A single tyrosine is the only aromatic residue at this site on a DUF1318 domain-containing protein from Sphingomonadaceae. Around it lies a mostly helical surface, where arginines stand among leucines and small polar residues. The binder was an 89-residue minibinder. Every structure and binding call here was computed, and none was measured.

The target sequence: MISLVALMLAAQAPSASERVTIALADGSVGERYDGYLDFVIDPDLSTRRAVGNVNARRRSLYTELGQRRNIAPERVGIYTACRLMARMPENGWYQLANRAWQQRIAGAPPPRPDYCPVTNDAR

The starting binder: MSEDELDEIEVTEDELIALIKNMSKLDKRDLQVHLDFLEEDDIDDKEEFFKELKNYLIRFAILDDDDDDPEEIKELKKKIKKAAKKAKK

Predicted structure:
Amino acid sequence: MISLVALMLAAQAPSASERVTIALADGSVGERYDGYLDFVIDPDLSTRRAVGNVNARRRSLYTELGQRRNIAPERVGIYTACRLMARMPENGWYQLANRAWQQRIAGAPPPRPDYCPVTNDAR
Amino acid sequence: MSEDELDEIEVTEDELIALIKNMSKLDKRDLQVHLDFLEEDDIDDKEEFFKELKNYLIRFAILDDDDDDPEEIKELKKKIKKAAKKAKK
């Protein structure tokens, strides 16, 4: 008996956020130094749109946090990227300010550029 | 949207939990990064912390539009969007 569950799974395309999660896992999308997703490998249109949707949400958040903390949204994005890099999974891709893509090597510590704040937990 | 406008939006704790449960792995990671920022700000007051979490989730619900959401989640997001328009007045 092929269940209704199997038919439902076969009929569904991944959501925009799930598509980005897949792209992060396969290395086609990475984390930019400024807090936005970007493409390590040229994407198809659906992936490009899904990344755009996530980046639009991130931009709105950075603007609101910037207003609250009286700092430019761009700096909020840079500090957010510091947190994302601290949580970077092994084999994940990131881009520093030089715009070159780098990969977190398995077994290496997460990347922390010099401009990233040192928290009490991160010392 | 201003914090005063967000404060006027009524969302139950169960509704906030439902939003979190529906999040993708990416969205949950972004939420965790935001929570890390809140802890850095020395928000020790549980009420202030939950207010900030609520405001984040309301903003997320307003901005996230996913055709593949369960119908209950779609209706919850619509309710929040309506309340947000009302609060701006």

The binder met the target mainly through its third and fourth helices. Each variant was compared with the parent sequence, meaning the best design up to that point.

The first variant, M1L, changed the binder's N-terminal methionine, which only grazed target E64. Predicted binding was essentially unchanged. Leucine grazed the same glutamate, and with so little contact there was probably little to gain or lose. The parent sequence stayed.

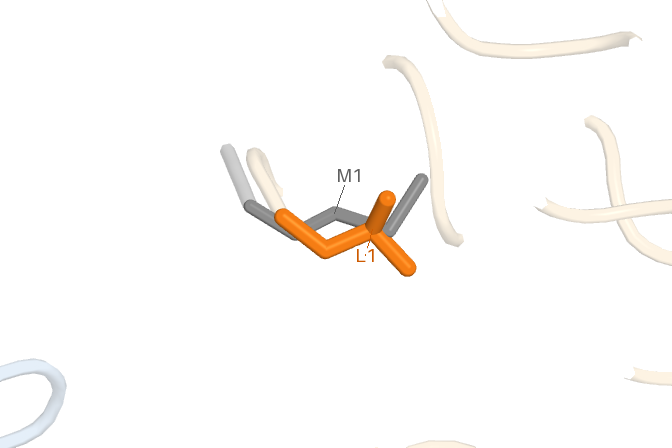
M1L, with no target residue near enough to draw; close-ups show the old side chain in gray, the new one in orange and target residues in blue. Each close-up shows one of several predicted models, with close polar atoms joined by dashes; only those that persist from model to model count as bonds in the text.

L26W/V33Q altered two hydrophobic contacts on the binder's third helix: L26 lay against target V20 and V54, and V33 against target R83 and L84. The pair was predicted to diminish binding and was dropped. The complex could not be modelled with confidence. Tryptophan may have been too bulky, or glutamine too polar beside a leucine, but the two were not tested separately.

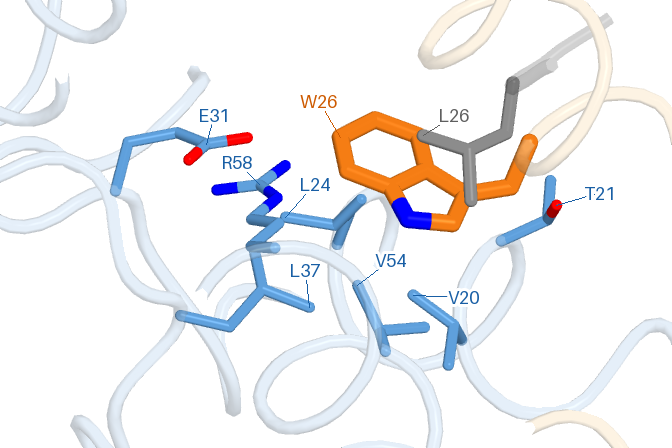
L26W among target V20, T21, L24, E31, V54 and R58.

In E40D/D64I, both mutations fell on salt bridges. Binder E40 paired with target R83, while D64, in the loop after the fourth helix, both paired with and rested against target R57. This variant ranked far worse and was discarded, with no reliable pose to inspect. Isoleucine cannot form a salt bridge, whereas aspartate keeps the charge on a shorter arm, so position 64 was the likelier culprit.

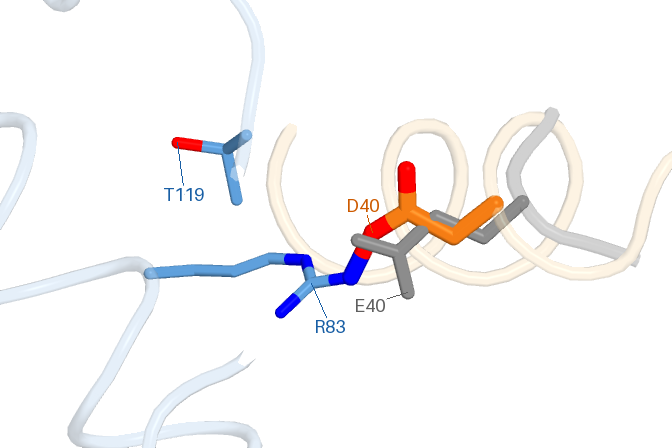
E40D beside target R83 and T119.

F37M/E40D/D64E/D68P revisited those two acids. It also replaced binder F37, which sat among target R69, Y79, T80 and R83, and D68, which brushed target A13, P14 and S15. It ranked worse and was not kept. Its placement was too uncertain to read. Losing the flat ring, lengthening the acid at 64 or stiffening the loop with proline could each have contributed.

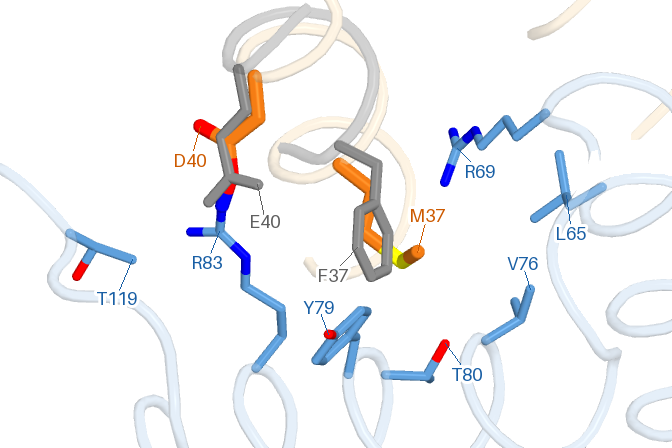
F37M and E40D near target L65, R69, Y79, T80 and R83.

N55W put a large aromatic on the binder's fourth helix, where asparagine had made no stable contact. The mutation was predicted to boost binding and entered the parent sequence. The tryptophan lay across target L61, E64, L65 and R68. Two leucines and the aliphatic stems of two charged residues make a good bed for an indole, and covering it probably explained the gain. Smaller contacts shifted too, including a new salt bridge from binder D7 to target R68.

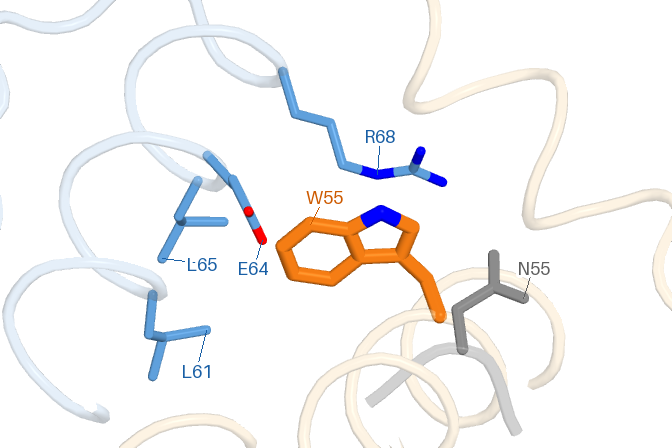
N55W with target L61, E64, L65 and R68.

D27S/E39D/D64E/D66W changed four binder acids. D27 hydrogen-bonded to target S17 and, like D64, formed a salt bridge with target R57. E39 had no lasting contact, and D66 only skimmed target S15. Predicted binding fell sharply, and the variant was set aside. No dependable pose emerged. Disturbing both partners of R57 at once was a plausible cause, though the bulky tryptophan could also have mattered.

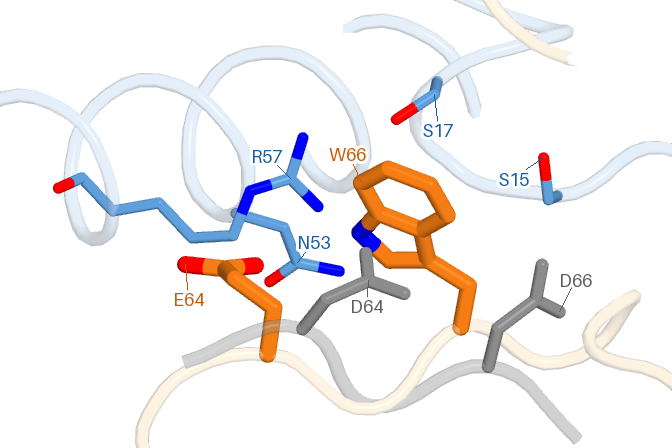
D66W and D64E near target S15, S17, N53 and R57, with the variant laid onto the earlier design's pose.

D30N/E52D neutralized the binder's partner for target R58 and shortened the glutamate that bridged target R68 and R69. The variant ranked worse, so the parent sequence stood. D52 kept both salt bridges, but N30 made only glancing contact with target R58 and L84, and binder D27 lost its bridge to target R57. That pointed toward the missing charge at 30, without isolating it.

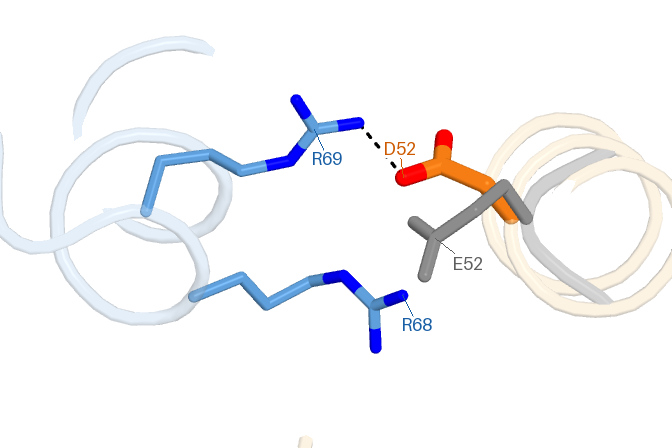
E52D with target R68 and R69.

D41K reversed the charge of a binder residue that formed a salt bridge with target R69. The ranking hardly moved, and the mutation was not adopted. The lysine made almost no contact with the arginine. This bridge apparently contributed little, perhaps because it lay at the end of the contact surface, where a flexible side chain could turn toward solvent.

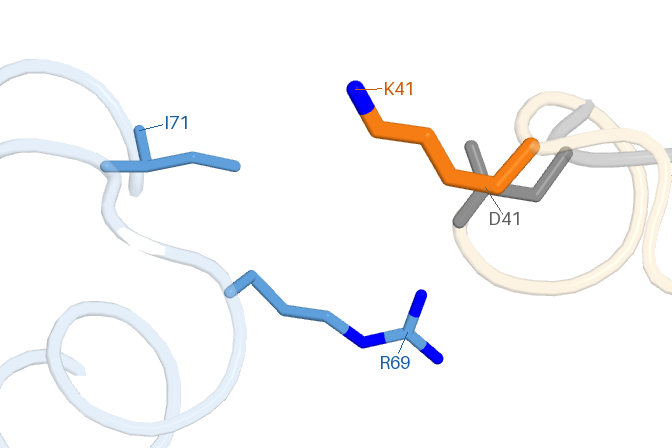
D41K near target R69 and I71.

H34P replaced a histidine in the middle of the binder's third helix that leaned on target L65. It was predicted to diminish binding severely and was rejected. The model gave no trustworthy pose. Proline lacks the amide hydrogen that a helix needs, so it may have distorted the main binding helix as well as removing the contact. The result therefore said little about histidine itself.

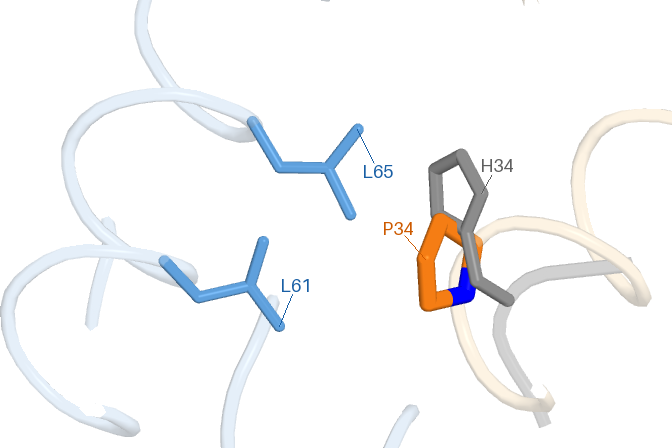
H34P beside target L61 and L65.

D7N/L63V removed the charge that paired with target R68 from the binder's first helix, and trimmed a leucine lying on target R57 and S60. It ranked level with the parent sequence, which was retained. N7 made no persistent contact, and V63 still reached R57 but no longer S60. Neither the D7 bridge nor the leucine's extra reach seemed to count for much.

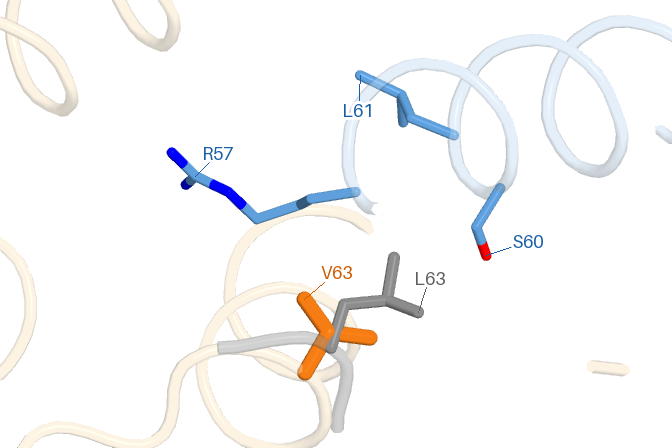
L63V with target R57, S60 and L61.

E3Y changed another first-helix residue, a glutamate that in this parent sequence rested on target R68 without a salt bridge. The variant ranked better and was carried forward. Tyrosine both lay against R68 and hydrogen-bonded to it, and the backbone of binder M1 gained a hydrogen bond to target E64. A broad ring with a polar tip suits arginine, which likely explained the gain even as the D7 bridge disappeared.

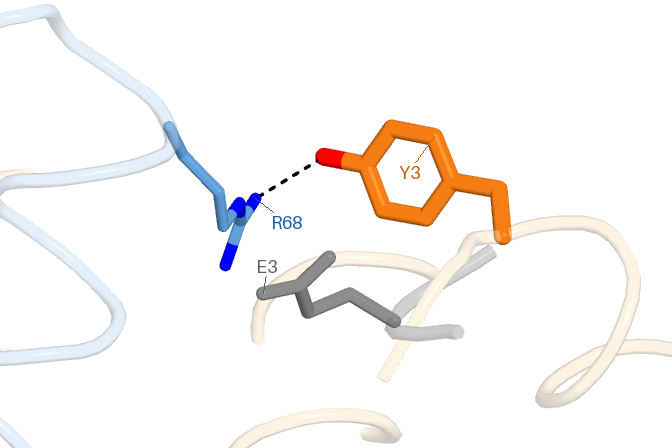
E3Y at target R68, with the old binder laid onto the new pose.

S24Q lengthened a serine just before the binder's third helix, where it sat against target S17. Binding was predicted to diminish greatly, and the serine stayed. Glutamine found no stable contact, while binder K25 came away from target T21 and binder L26 from target V54. A serine in this position can cap a helix and fit a close approach, and the longer side chain may have done neither.

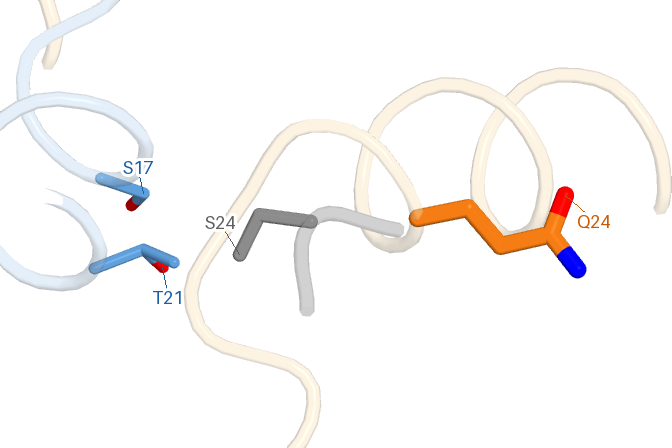
S24Q near target S17 and T21.

M1L/L26E/E40D/D64E put an acid in place of the binder leucine on target V20 and V54. It also changed M1, whose backbone bonded to target E64, and the acids paired with target R83 and R57. This variant ranked far worse and went no further. The pose shifted. E26 formed a salt bridge with target R58, but sat against hydrophobic V20 and L24 and close to the like charge of target E31. D40 held its bridge, whereas binder E64 lost R57 and L1 lost the backbone bond. The misplaced charge at 26 and the lost pairing at 64 were both reasonable suspects.

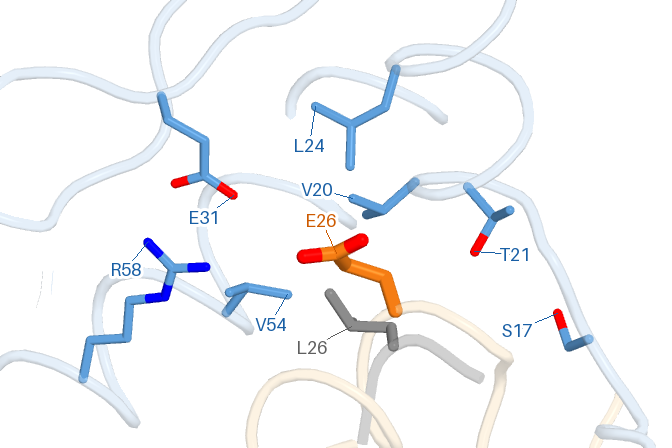
L26E among target S17, V20, T21, L24, E31, V54 and R58.

L26V/D68N shortened that same binder leucine and neutralized a loop aspartate that lightly touched target Q12 through S15. Together they were predicted to boost binding, and both joined the parent sequence. V26 nestled against target V20 and L24, with a backbone hydrogen bond to target T21. N68 bonded to the backbone of target A13, and binder D66 gained a hydrogen bond to target S15. Valine may have let the helix settle closer, and asparagine can donate a hydrogen bond where aspartate cannot. Either could have driven the improvement.

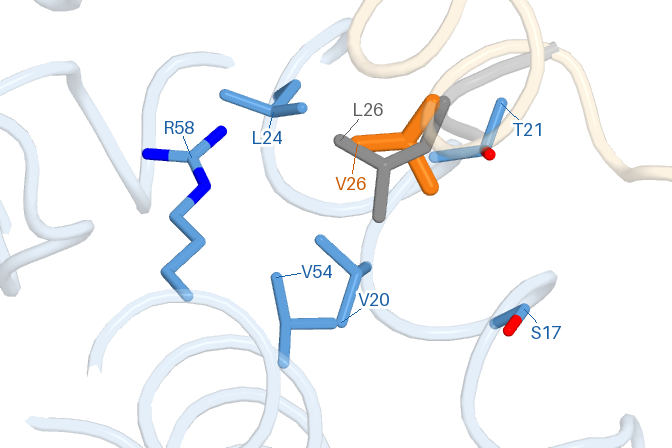
L26V among target S17, V20, T21, L24, V54 and R58.

Q32A/E40D/D66N/I73V changed binder residues touching target R87, R83 and S15, respectively, along with a fifth-helix isoleucine that had no steady contact. The set ranked better and became the parent sequence. A32 still touched R87, D40 kept its salt bridge, and N66 stayed on S15 without the hydrogen bond. Binder V33 gained contact with target T80, D36 with target R83, and S24 with target E18. Smaller side chains may have seated the third helix more snugly, but no single mutation could be credited. E40D was evidently tolerable here, which suggested that its companions had caused the earlier losses.

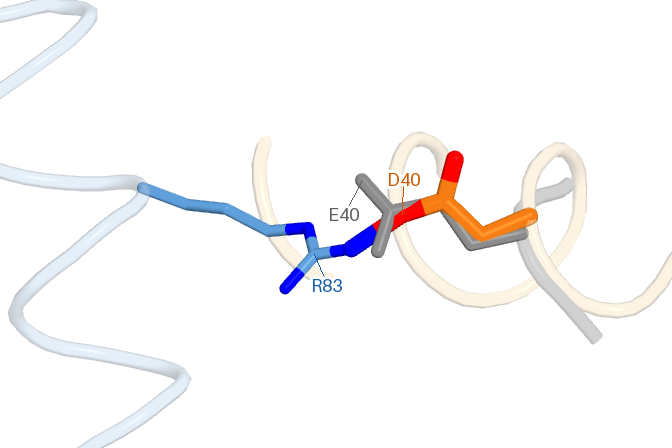
E40D beside target R83.

D41S swapped the binder aspartate paired with target R69 for a small neutral residue. Predicted binding held about steady, and the aspartate was retained. Serine hydrogen-bonded to R69, while on target R83 a salt bridge from binder D36 replaced the one from D40. As with lysine, the charge at 41 appeared dispensable.

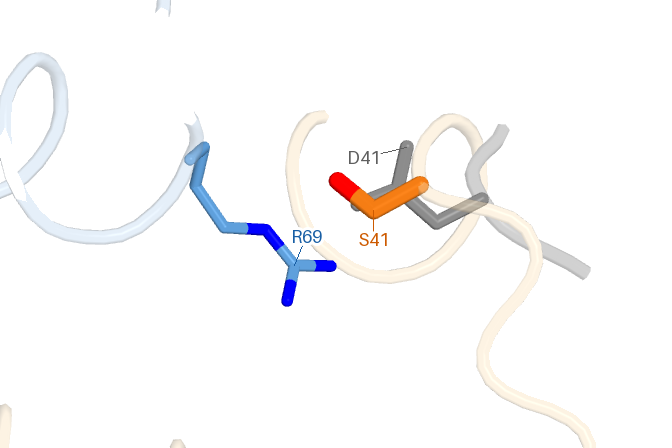
D41S with target R69.

The best design carried E3Y/L26V/Q32A/E40D/N55W/D66N/D68N/I73V. It ranked far better than the start, and its interface was predicted with confidence.

Its sequence: MSYDELDEIEVTEDELIALIKNMSKVDKRDLAVHLDFLEDDDIDDKEEFFKELKWYLIRFAILDDNDNDPEEVKELKKKIKKAAKKAKK

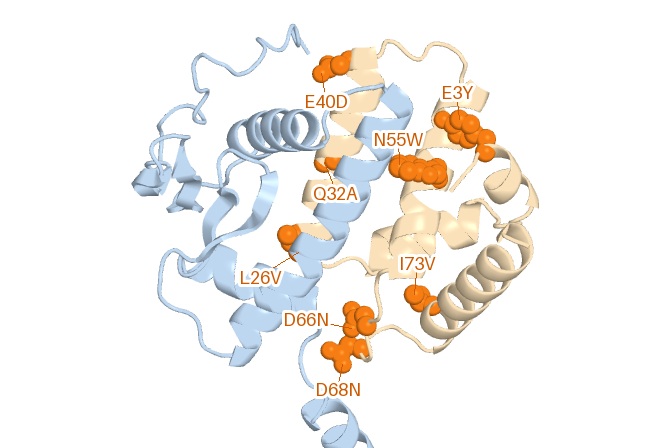
The final complex, with the target in pale blue, the binder in pale orange and side chains that differ from the start as orange spheres.

For this target, the predictions favored aromatic side chains around target R68: tryptophan at binder position 55, covering target L61 and L65 as well, and tyrosine at 3. These were the gains traceable to single mutations. They also favored a small residue, serine, at 24 and an unbroken third helix. On less direct evidence, that helix did best with a compact hydrophobe at 26 against target V20 and L24, valine at 33 against L84, and phenylalanine at 37 against Y79. Asparagine at 68 suited the target's N-terminal loop.

The favored design met the arginines with acids: binder D27 and D64 at target R57, D30 at R58, D36 at R87, D40 at R83 and E52 at R68. Every variant that altered D27, D30 or D64 ranked worse, though always with other mutations present, whereas the charges at 7 and 41 seemed optional. The predictions argued against proline at 34 and glutamine at 24 and, more tentatively, against a bulky or acidic residue at 26 or any replacement for aspartate at 64, even glutamate.